# Side-chain changes in a minibinder against peptide deformylase

The target was bacterial peptide deformylase.

Target sequence: MSIRGIHLLGSPVLREAGPPVAVVDDEVRQFVADLFETMEAARGVGLAANQVGVARRIAVVDAEGERFAMINPRIVEASGKDTAGEGCLSIPEYFADVTRPERIILEALDEQGVLFRRELAGLPARAVQHEIDHLDGILFLDHLSLLKRQRLLAKWKKEHAGDPSYVQPPQTAEAESS

Starting binder sequence: ETERHRLPDGATYAEQREVAERVLREKGLDPADFLPVYGPEETADGDRPRVYVYDAARFEPVFEFER

The predicted pose of the binder on its target:
């Protein structure tokens, strides 16, 4: 297991939608272990492959007692609406309210390549939807009103413009994001 | 200098990505140098989505898309 660098907003991999995993093998299991270790080091509730520079359909979640990997995930049912704050390990120190379905049914493969389904609500459901967005190259800022997006990007520009390195080690202060 | 481009009616995130990628490709620009910024698929509360493509190094908008 190894801790991986986290790609920040501006890194092109965050806008990529990579291919599904064809075979869940030992390389995939090792990568999943790295995602868990990286997420835990950053104290996040989710982490997607894109956030560590790998455009593959793999993510991990650890939110309110729901801890699992999801390979080739998809949401097969969604209902309700909930508005709550989101942050992201790839956009540290910024938070905004995002409206999403309150309840979902998730279908994915686990680390053994076995199909599973989970009904989720609340923070776990939000985390899953946030991470699936990452796999599609979608960021939480894409859900915000124009004004909120512009304010986020203006603040981000002030702190990050001209920085050629998008990749950072996980930080404890960032653990409240995702 | 911001260039404006129209989006299809009811543009999903996938459609917004496709338009942004097509414009970059047609202009011969490297997508790695740019950051698309999408707008919500659902425009509740009267918000009118605009999609921008930013220069990724400077975080300055260079293309704007409107419905």

Every structure and binding outcome here was predicted by computation rather than measured.

## Candidate 1: P36Q and E60D

In the starting binder, Pro36 in strand 2 lay against the target's Arg15 and hydrogen-bonded to it through the backbone. Glu60 in strand 5 formed a salt bridge with target Lys157.

Together, P36Q and E60D greatly weakened predicted affinity, so the starting design remained the incumbent, the best so far. The candidate could not be placed reliably on the target. Losing proline's rigid ring or shortening the acidic side chain could have been responsible.

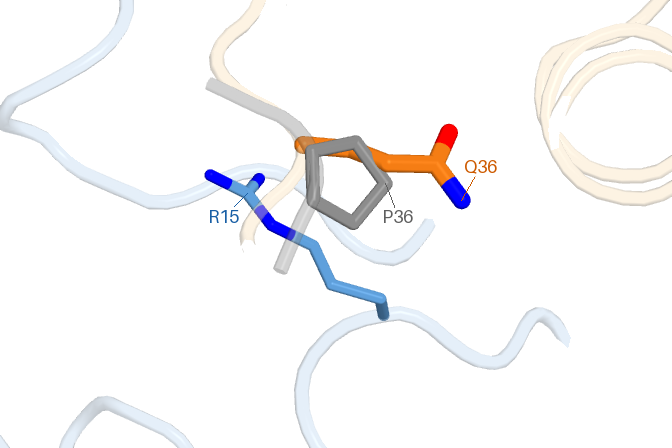
P36Q is shown beside target Arg15, with the old side chain gray, the new one orange and the target's residues blue. Each close-up shows one of several predicted models, with close polar atoms joined by dashes; a bond that most other predictions lack is treated as absent in the text.

## Candidate 2: V37Y and F59N

Binder Val37 in strand 2 touched target Leu153, while Phe59 in strand 5 nestled among the target's Leu9, Gly10, Trp156, Lys157 and His160.

Here the changes sharply lowered predicted binding, and no dependable complex emerged. Small, polar asparagine probably could not replace the aromatic surface, and tyrosine may have crowded valine's site.

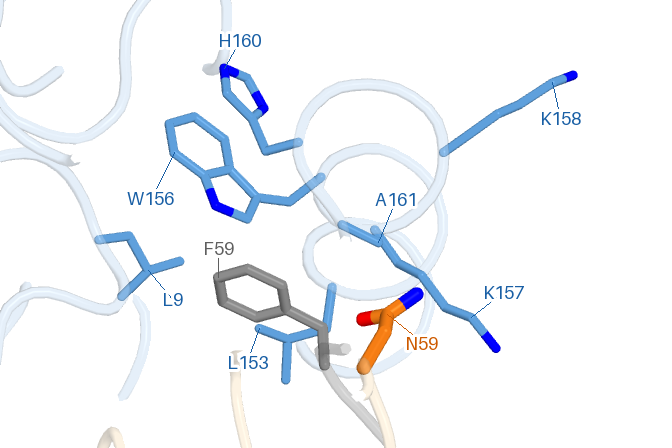
F59N is overlaid on the incumbent's pose near target Leu9, Trp156, Lys157 and His160.

## Candidate 3: Y13R and P36W

Tyr13, in the binder's first helix, rested against target Ile138, Asp142 and His143, hydrogen-bonding to His143 and the Asp142 backbone. Binder Pro36 met target Arg15.

The pair was predicted to be strongly unfavorable for binding, and its contacts were uncertain. Either change was a plausible cause: arginine replaced a flat ring with a flexible, charged chain, and tryptophan traded backbone restraint for bulk.

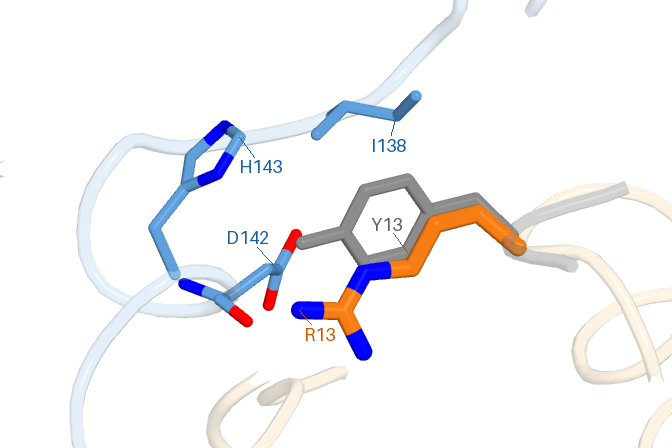
Y13R is overlaid on the incumbent's pose beside target Ile138, Asp142 and His143.

## Candidate 4: Y54W and F59W

Two aromatic binder residues were enlarged. Tyr54 in strand 4 had contacted target Leu153, and Phe59 had occupied the site around target Trp156.

When both changes were made, expected binding went far down. No trustworthy arrangement was obtained, but the result suggested that at least one site could not accommodate tryptophan's fused rings.

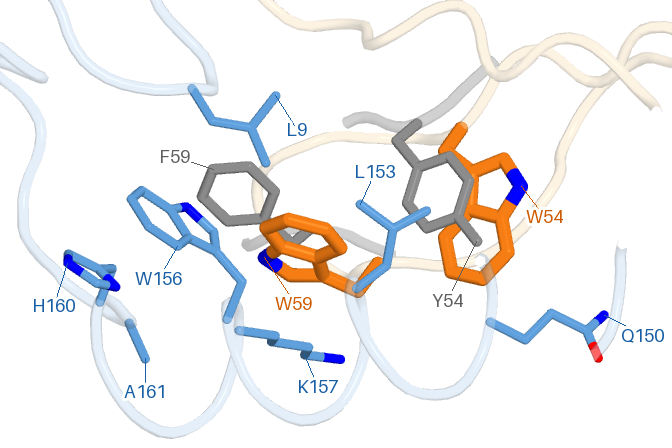
Y54W and F59W are shown with target Leu9, Leu153, Trp156 and Lys157.

## Candidate 5: Y13M, R50V and E66R

Binder Tyr13 had both packed and hydrogen-bonded at target Asp142 and His143. Arg50 in strand 4 touched target Leu146 and made a backbone hydrogen bond to target Arg149. Glu66 in strand 5 had no lasting contact.

This variant's predicted affinity increased greatly, and it became the incumbent. Met13 kept contact with target Ile138 and Asp142 but lacked tyrosine's hydrogen bonds. Val50 lay against target Leu146, which Arg66 only grazed. Binder Val37 gained contacts with target Leu141 and Arg149, and binder Pro40 exchanged its contact with target His143 for a backbone hydrogen bond to Leu146. Removing a positive charge near target Arg149 may have helped, although no change was tested alone.

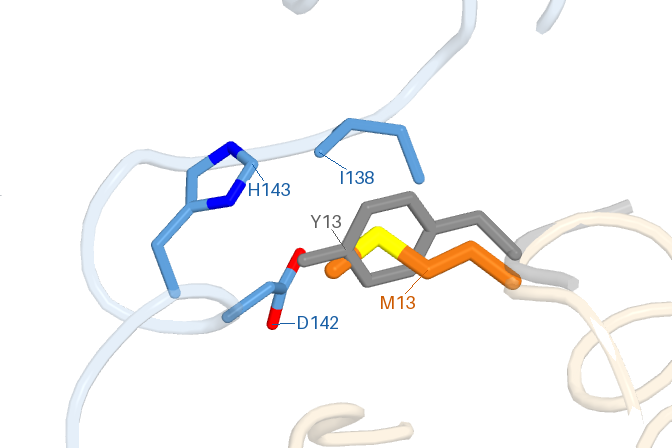
Y13M is shown beside target Ile138, Asp142 and His143.

## Candidate 6: M13R and E41M

In the new incumbent, Met13 touched target Ile138 and Asp142, and Glu41 in strand 3 lay against target Leu146.

Much weaker binding was computed for this pair, with no reliable geometry. Arginine may have suited the nonpolar Ile138 poorly despite the neighboring acid, but the loss of Glu41 could also have mattered.

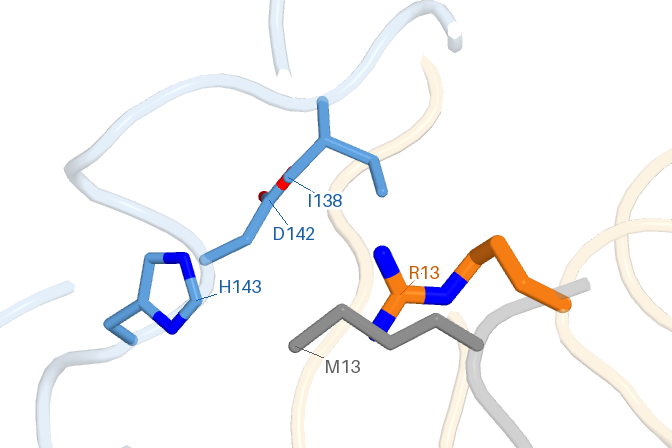
M13R is shown beside target Ile138, Asp142 and His143.

## Candidate 7: M13S and G39N

Binder Met13, which contacted target Ile138 and Asp142, was shortened. Gly39, a binder loop residue whose backbone hydrogen-bonded to target Arg149, acquired a side chain.

The changes severely weakened modeled affinity and left the binder's placement unresolved. Serine was probably too short to preserve the packing, and the loop may have needed glycine's conformational freedom.

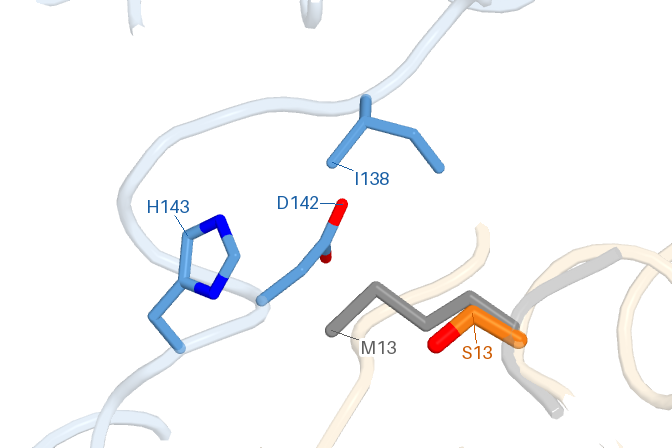
M13S is overlaid on the incumbent's pose near target Ile138, Asp142 and His143.

## Candidate 8: M13Y and F59Y

Binder Met13, beside target Ile138 and Asp142, reverted to tyrosine. Binder Phe59, which touched target Leu9, Gly10, Trp156, Lys157, His160 and Ala161, received a hydroxyl group.

Here the changes raised predicted binding, and both were carried forward. Tyr13 recovered its original packing and hydrogen bonds. Tyr59 hydrogen-bonded to target Trp156 and the Leu9 backbone, keeping its packing except at Leu9 and Gly10, while binder Leu35 reached Gly10. Both tyrosines thus combined ring contacts with polar bonds, a likely source of the gain, though their shares could not be separated.

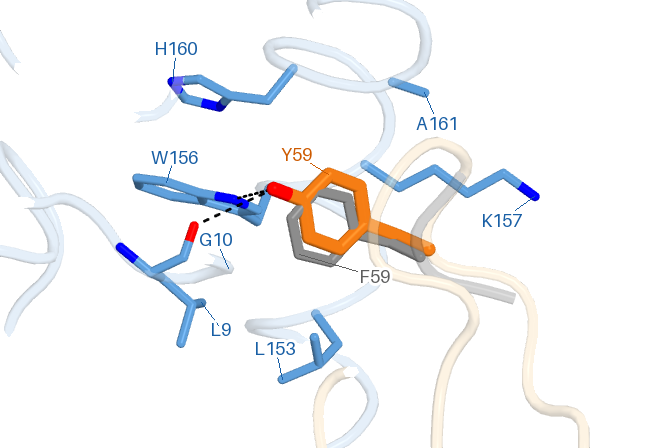
F59Y is shown among target Leu9, Gly10, Trp156, Lys157 and His160.

## Candidate 9: P36E and A57L

Binder Pro36 rested on target Arg15. Ala57, in a binder loop, shared a backbone hydrogen bond with target Gly162.

The combination was computed to be highly unfavorable and gave no credible bound structure. Glutamate might in principle have paired with Arg15, but proline's shape may have mattered more than charge. Leucine could also have disturbed its loop.

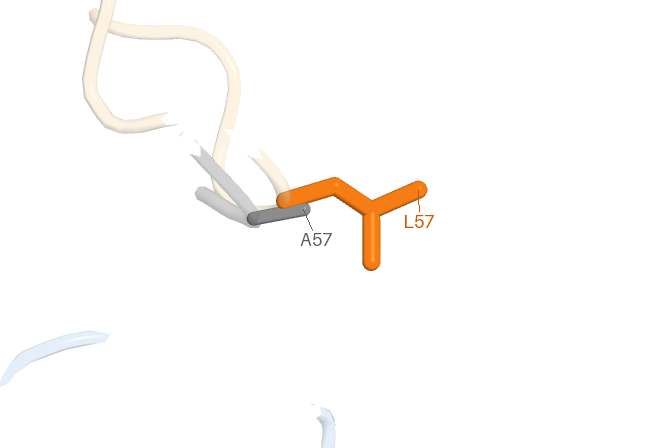
A57L is overlaid on the incumbent's pose, with no target residue close enough to be drawn.

## Candidate 10: P40N and Y52N

The backbone of binder Pro40, in strand 3, hydrogen-bonded to target Leu146 and Arg149. Tyr52 in the binder's fourth strand leaned on that same leucine.

With both asparagines installed, predicted binding went down steeply, and new contacts could not be assigned. Proline may have been holding the backbone in position for its hydrogen bonds, though the change at 52 could have contributed.

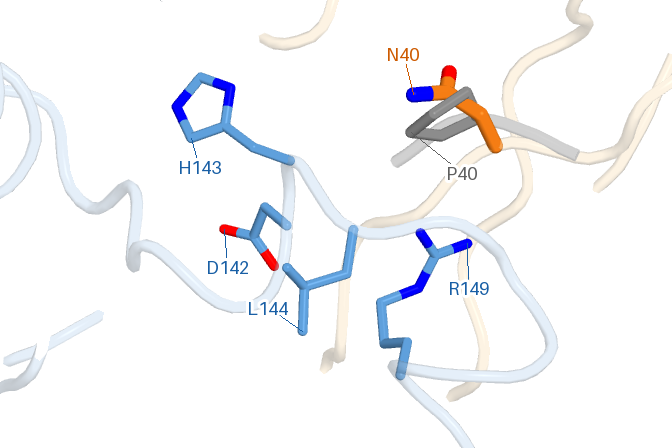
P40N is overlaid on the incumbent's pose near target Asp142, His143, Leu144 and Arg149.

## Candidate 11: Y52E and A56L

Binder Tyr52 contacted target Leu146, whereas Ala56, in a binder loop, only brushed target Gly10.

The variant's modeled affinity increased, making it the incumbent. Glu52 hydrogen-bonded to target Gln150, and Leu56 settled against target Gly10 and Tyr166. Binder Pro40 reached target Leu144, and the backbones of binder Val50 and Arg58 bonded to target Arg149 and Lys157, respectively. In exchange, binder Leu35, Val37 and Val50 lost their respective contacts with target Gly10, Leu141 and Leu146. The new polar bonds, leucine's larger nonpolar surface, or both presumably outweighed those losses.

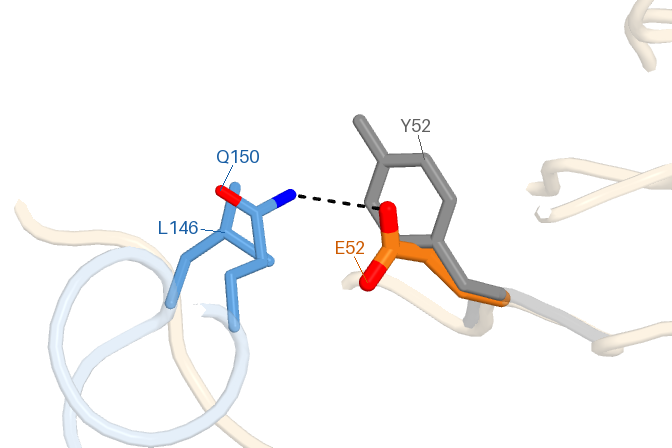
Y52E is shown with target Leu146 and Gln150.

## Candidate 12: R17N and E41W

Arg17, in the binder's first helix, hydrogen-bonded to the backbone of target Asp136. Binder Glu41 lay along target Leu146.

Far weaker binding was computed, without a convincing docked arrangement. Asparagine probably lacked arginine's reach, while tryptophan added bulk and removed a negative charge near the target's basic Lys148, Arg149 and Arg151.

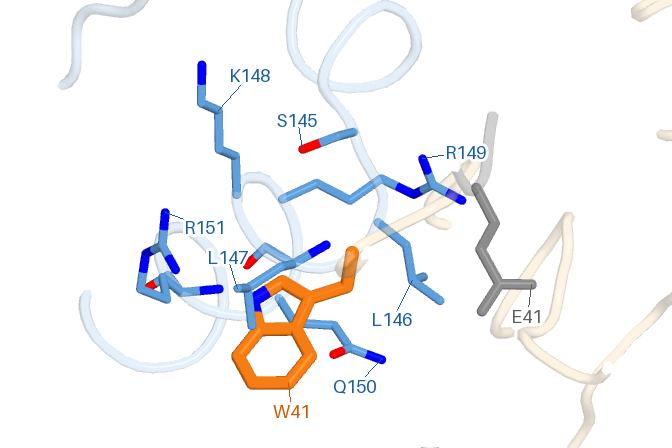
E41W is overlaid on the incumbent's pose beside the target stretch from Ser145 to Arg151.

## Candidate 13: Y13N and P40W

Binder Tyr13 covered target Ile138, Asp142 and His143. Binder Pro40 fitted against target His143 and Leu144 while making its backbone hydrogen bonds.

These changes weakened predicted affinity by a wide margin, and the binding mode was unclear. Asparagine may have left one site underfilled, and tryptophan may have overfilled the other.

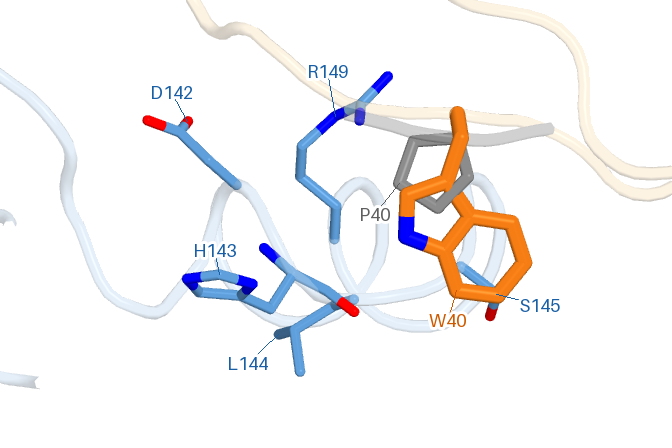
P40W is shown near target Asp142, His143, Leu144, Ser145 and Arg149.

## Candidate 14: P36E and V37I

These neighbors lay in the binder's second strand, Pro36 against target Arg15 and Val37 against target Arg149 and Leu153.

Here the pair greatly lowered expected binding and yielded no reliable complex. A repeated setback with P36E cast suspicion on the loss of proline, although even isoleucine's extra carbon might have crowded a snug site.

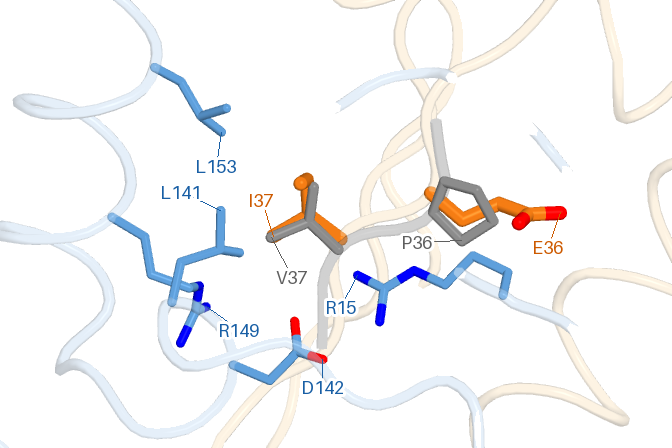
P36E and V37I are shown with target Arg15, Leu141, Arg149 and Leu153.

## Candidate 15: L35Y and E41L

Binder Leu35, in strand 2, made a nonpolar contact with target Leu9, and binder Glu41 touched target Leu146.

The predicted effect on binding was very unfavorable, with no secure placement. Tyrosine may have been too large beside Leu9. Alternatively, Glu41 may have supplied a useful charge that leucine could not.

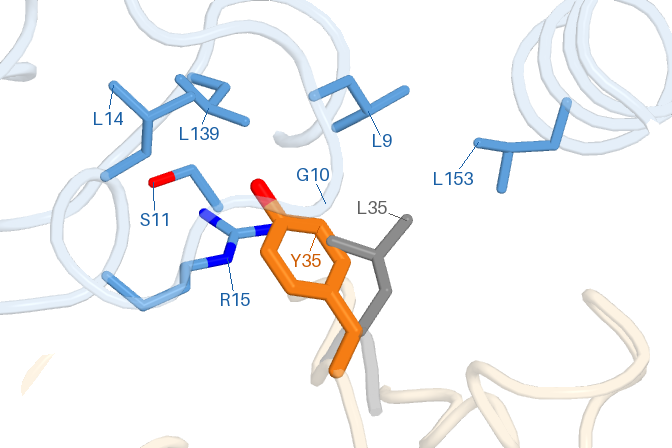
L35Y is shown near target Leu9, Gly10, Leu14 and Arg15.

## Candidate 16: P36F and V50L

Binder Pro36 engaged target Arg15 through both packing and a backbone hydrogen bond. The backbone of binder Val50 bonded to target Arg149.

When these changes were made, modeled binding went far down. Phe36 kept the hydrogen bond but lost the packing, and Leu50 touched target Leu146 instead of bonding to Arg149. Binder Glu42 gained a bond to the Leu146 backbone, but binder Tyr13, Tyr38 and Gly39 lost contacts with target His143, Ile138 and Arg149, respectively. Such scattered losses suggested that the binder had shifted on the target.

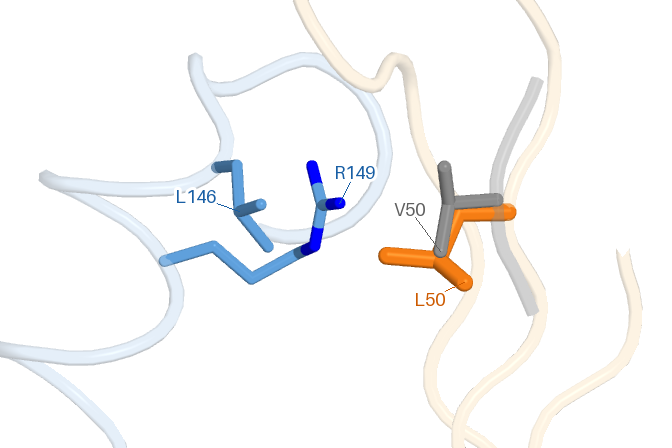
V50L is shown beside target Leu146 and Arg149.

## Candidate 17: A32V and E41F

Ala32, in a binder loop, lightly skimmed target Gly10, Pro12 and Tyr166. Binder Glu41 rested against target Leu146.

The variant's predicted affinity decreased greatly, and there were no dependable contacts to explain why. Like the earlier replacements of Glu41, this one removed a charge, but each had come with another change.

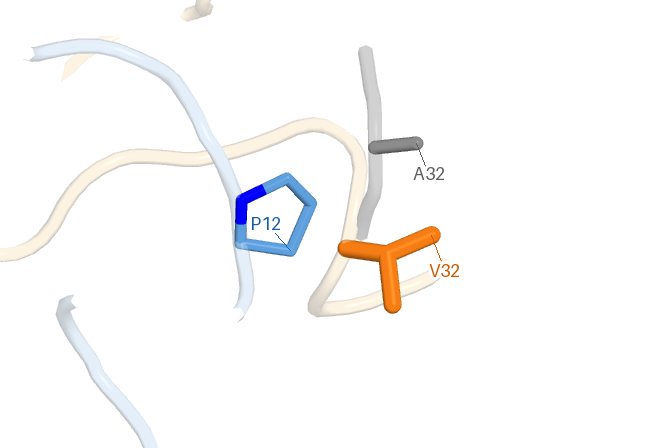
A32V is shown beside target Pro12.

## Candidate 18: Y13R, R17Q and E42D

Binder Tyr13 lay across target Ile138, Asp142 and His143, and binder Arg17 bonded to the backbone of target Asp136. Glu42 in strand 3 touched target Ser145.

Much weaker binding was computed, and the incumbent stood. Arg13 and Gln17 made only glancing contacts, and Asp42 made no steady one. Binder Gly39 lost its bond to target Arg149, and binder Pro40 its hold on target Leu144 and Leu146. Gains elsewhere, including a salt bridge from binder Glu52 to Arg149, apparently could not offset the loosening of both helix and strand.

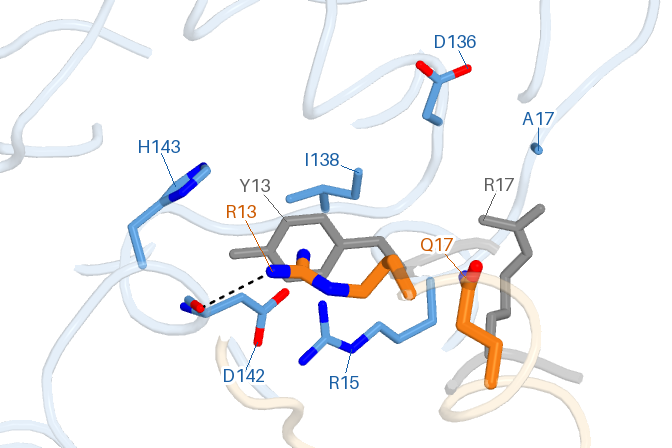
Y13R and R17Q are shown with target Asp136, Ile138, Asp142 and His143.

## The final design

Candidate 11 was the best overall, with a confidently modeled interface and far better predicted binding than the start. It carried R50V, Y52E, A56L, F59Y and E66R, with position 13 back at tyrosine.

Final binder sequence: ETERHRLPDGATYAEQREVAERVLREKGLDPADFLPVYGPEETADGDRPVVEVYDLARYEPVFEFRR

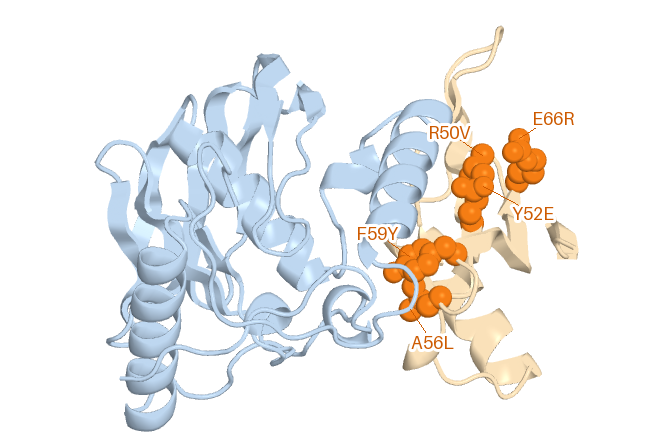
The final complex is shown with the target pale blue, the binder pale orange and side chains that differ from the start as orange spheres.

## What the target wanted from a binder

Because changes always came in groups, preferences at single positions remained inferences. The predictions favored preserving the binder's central stretch from Leu35 to Glu42. There, Leu35 and Val37 offered aliphatic surfaces to target Leu9 and Leu153, and Tyr38 lay against target Arg15, Ile138 and Asp142. Pro36 bonded through its backbone to target Arg15, as Tyr38, Gly39 and Pro40 did to target Arg149.

Around this stretch, the predictions favored tyrosines at binder positions 13 and 59, each able to pack and hydrogen-bond, although methionine was tolerated at 13. They also favored a long arginine at 17 to reach target Asp136, a small, uncharged valine at 50, glutamate at 52 facing target Gln150, and leucine at 56 against target Gly10 and Tyr166.

The predictions argued against replacing binder Pro36, Gly39 or Pro40, enlarging Leu35 or Val37, or making Glu41 hydrophobic. They likewise disfavored designs with arginine or a small polar residue at 13, or with asparagine or tryptophan at 59.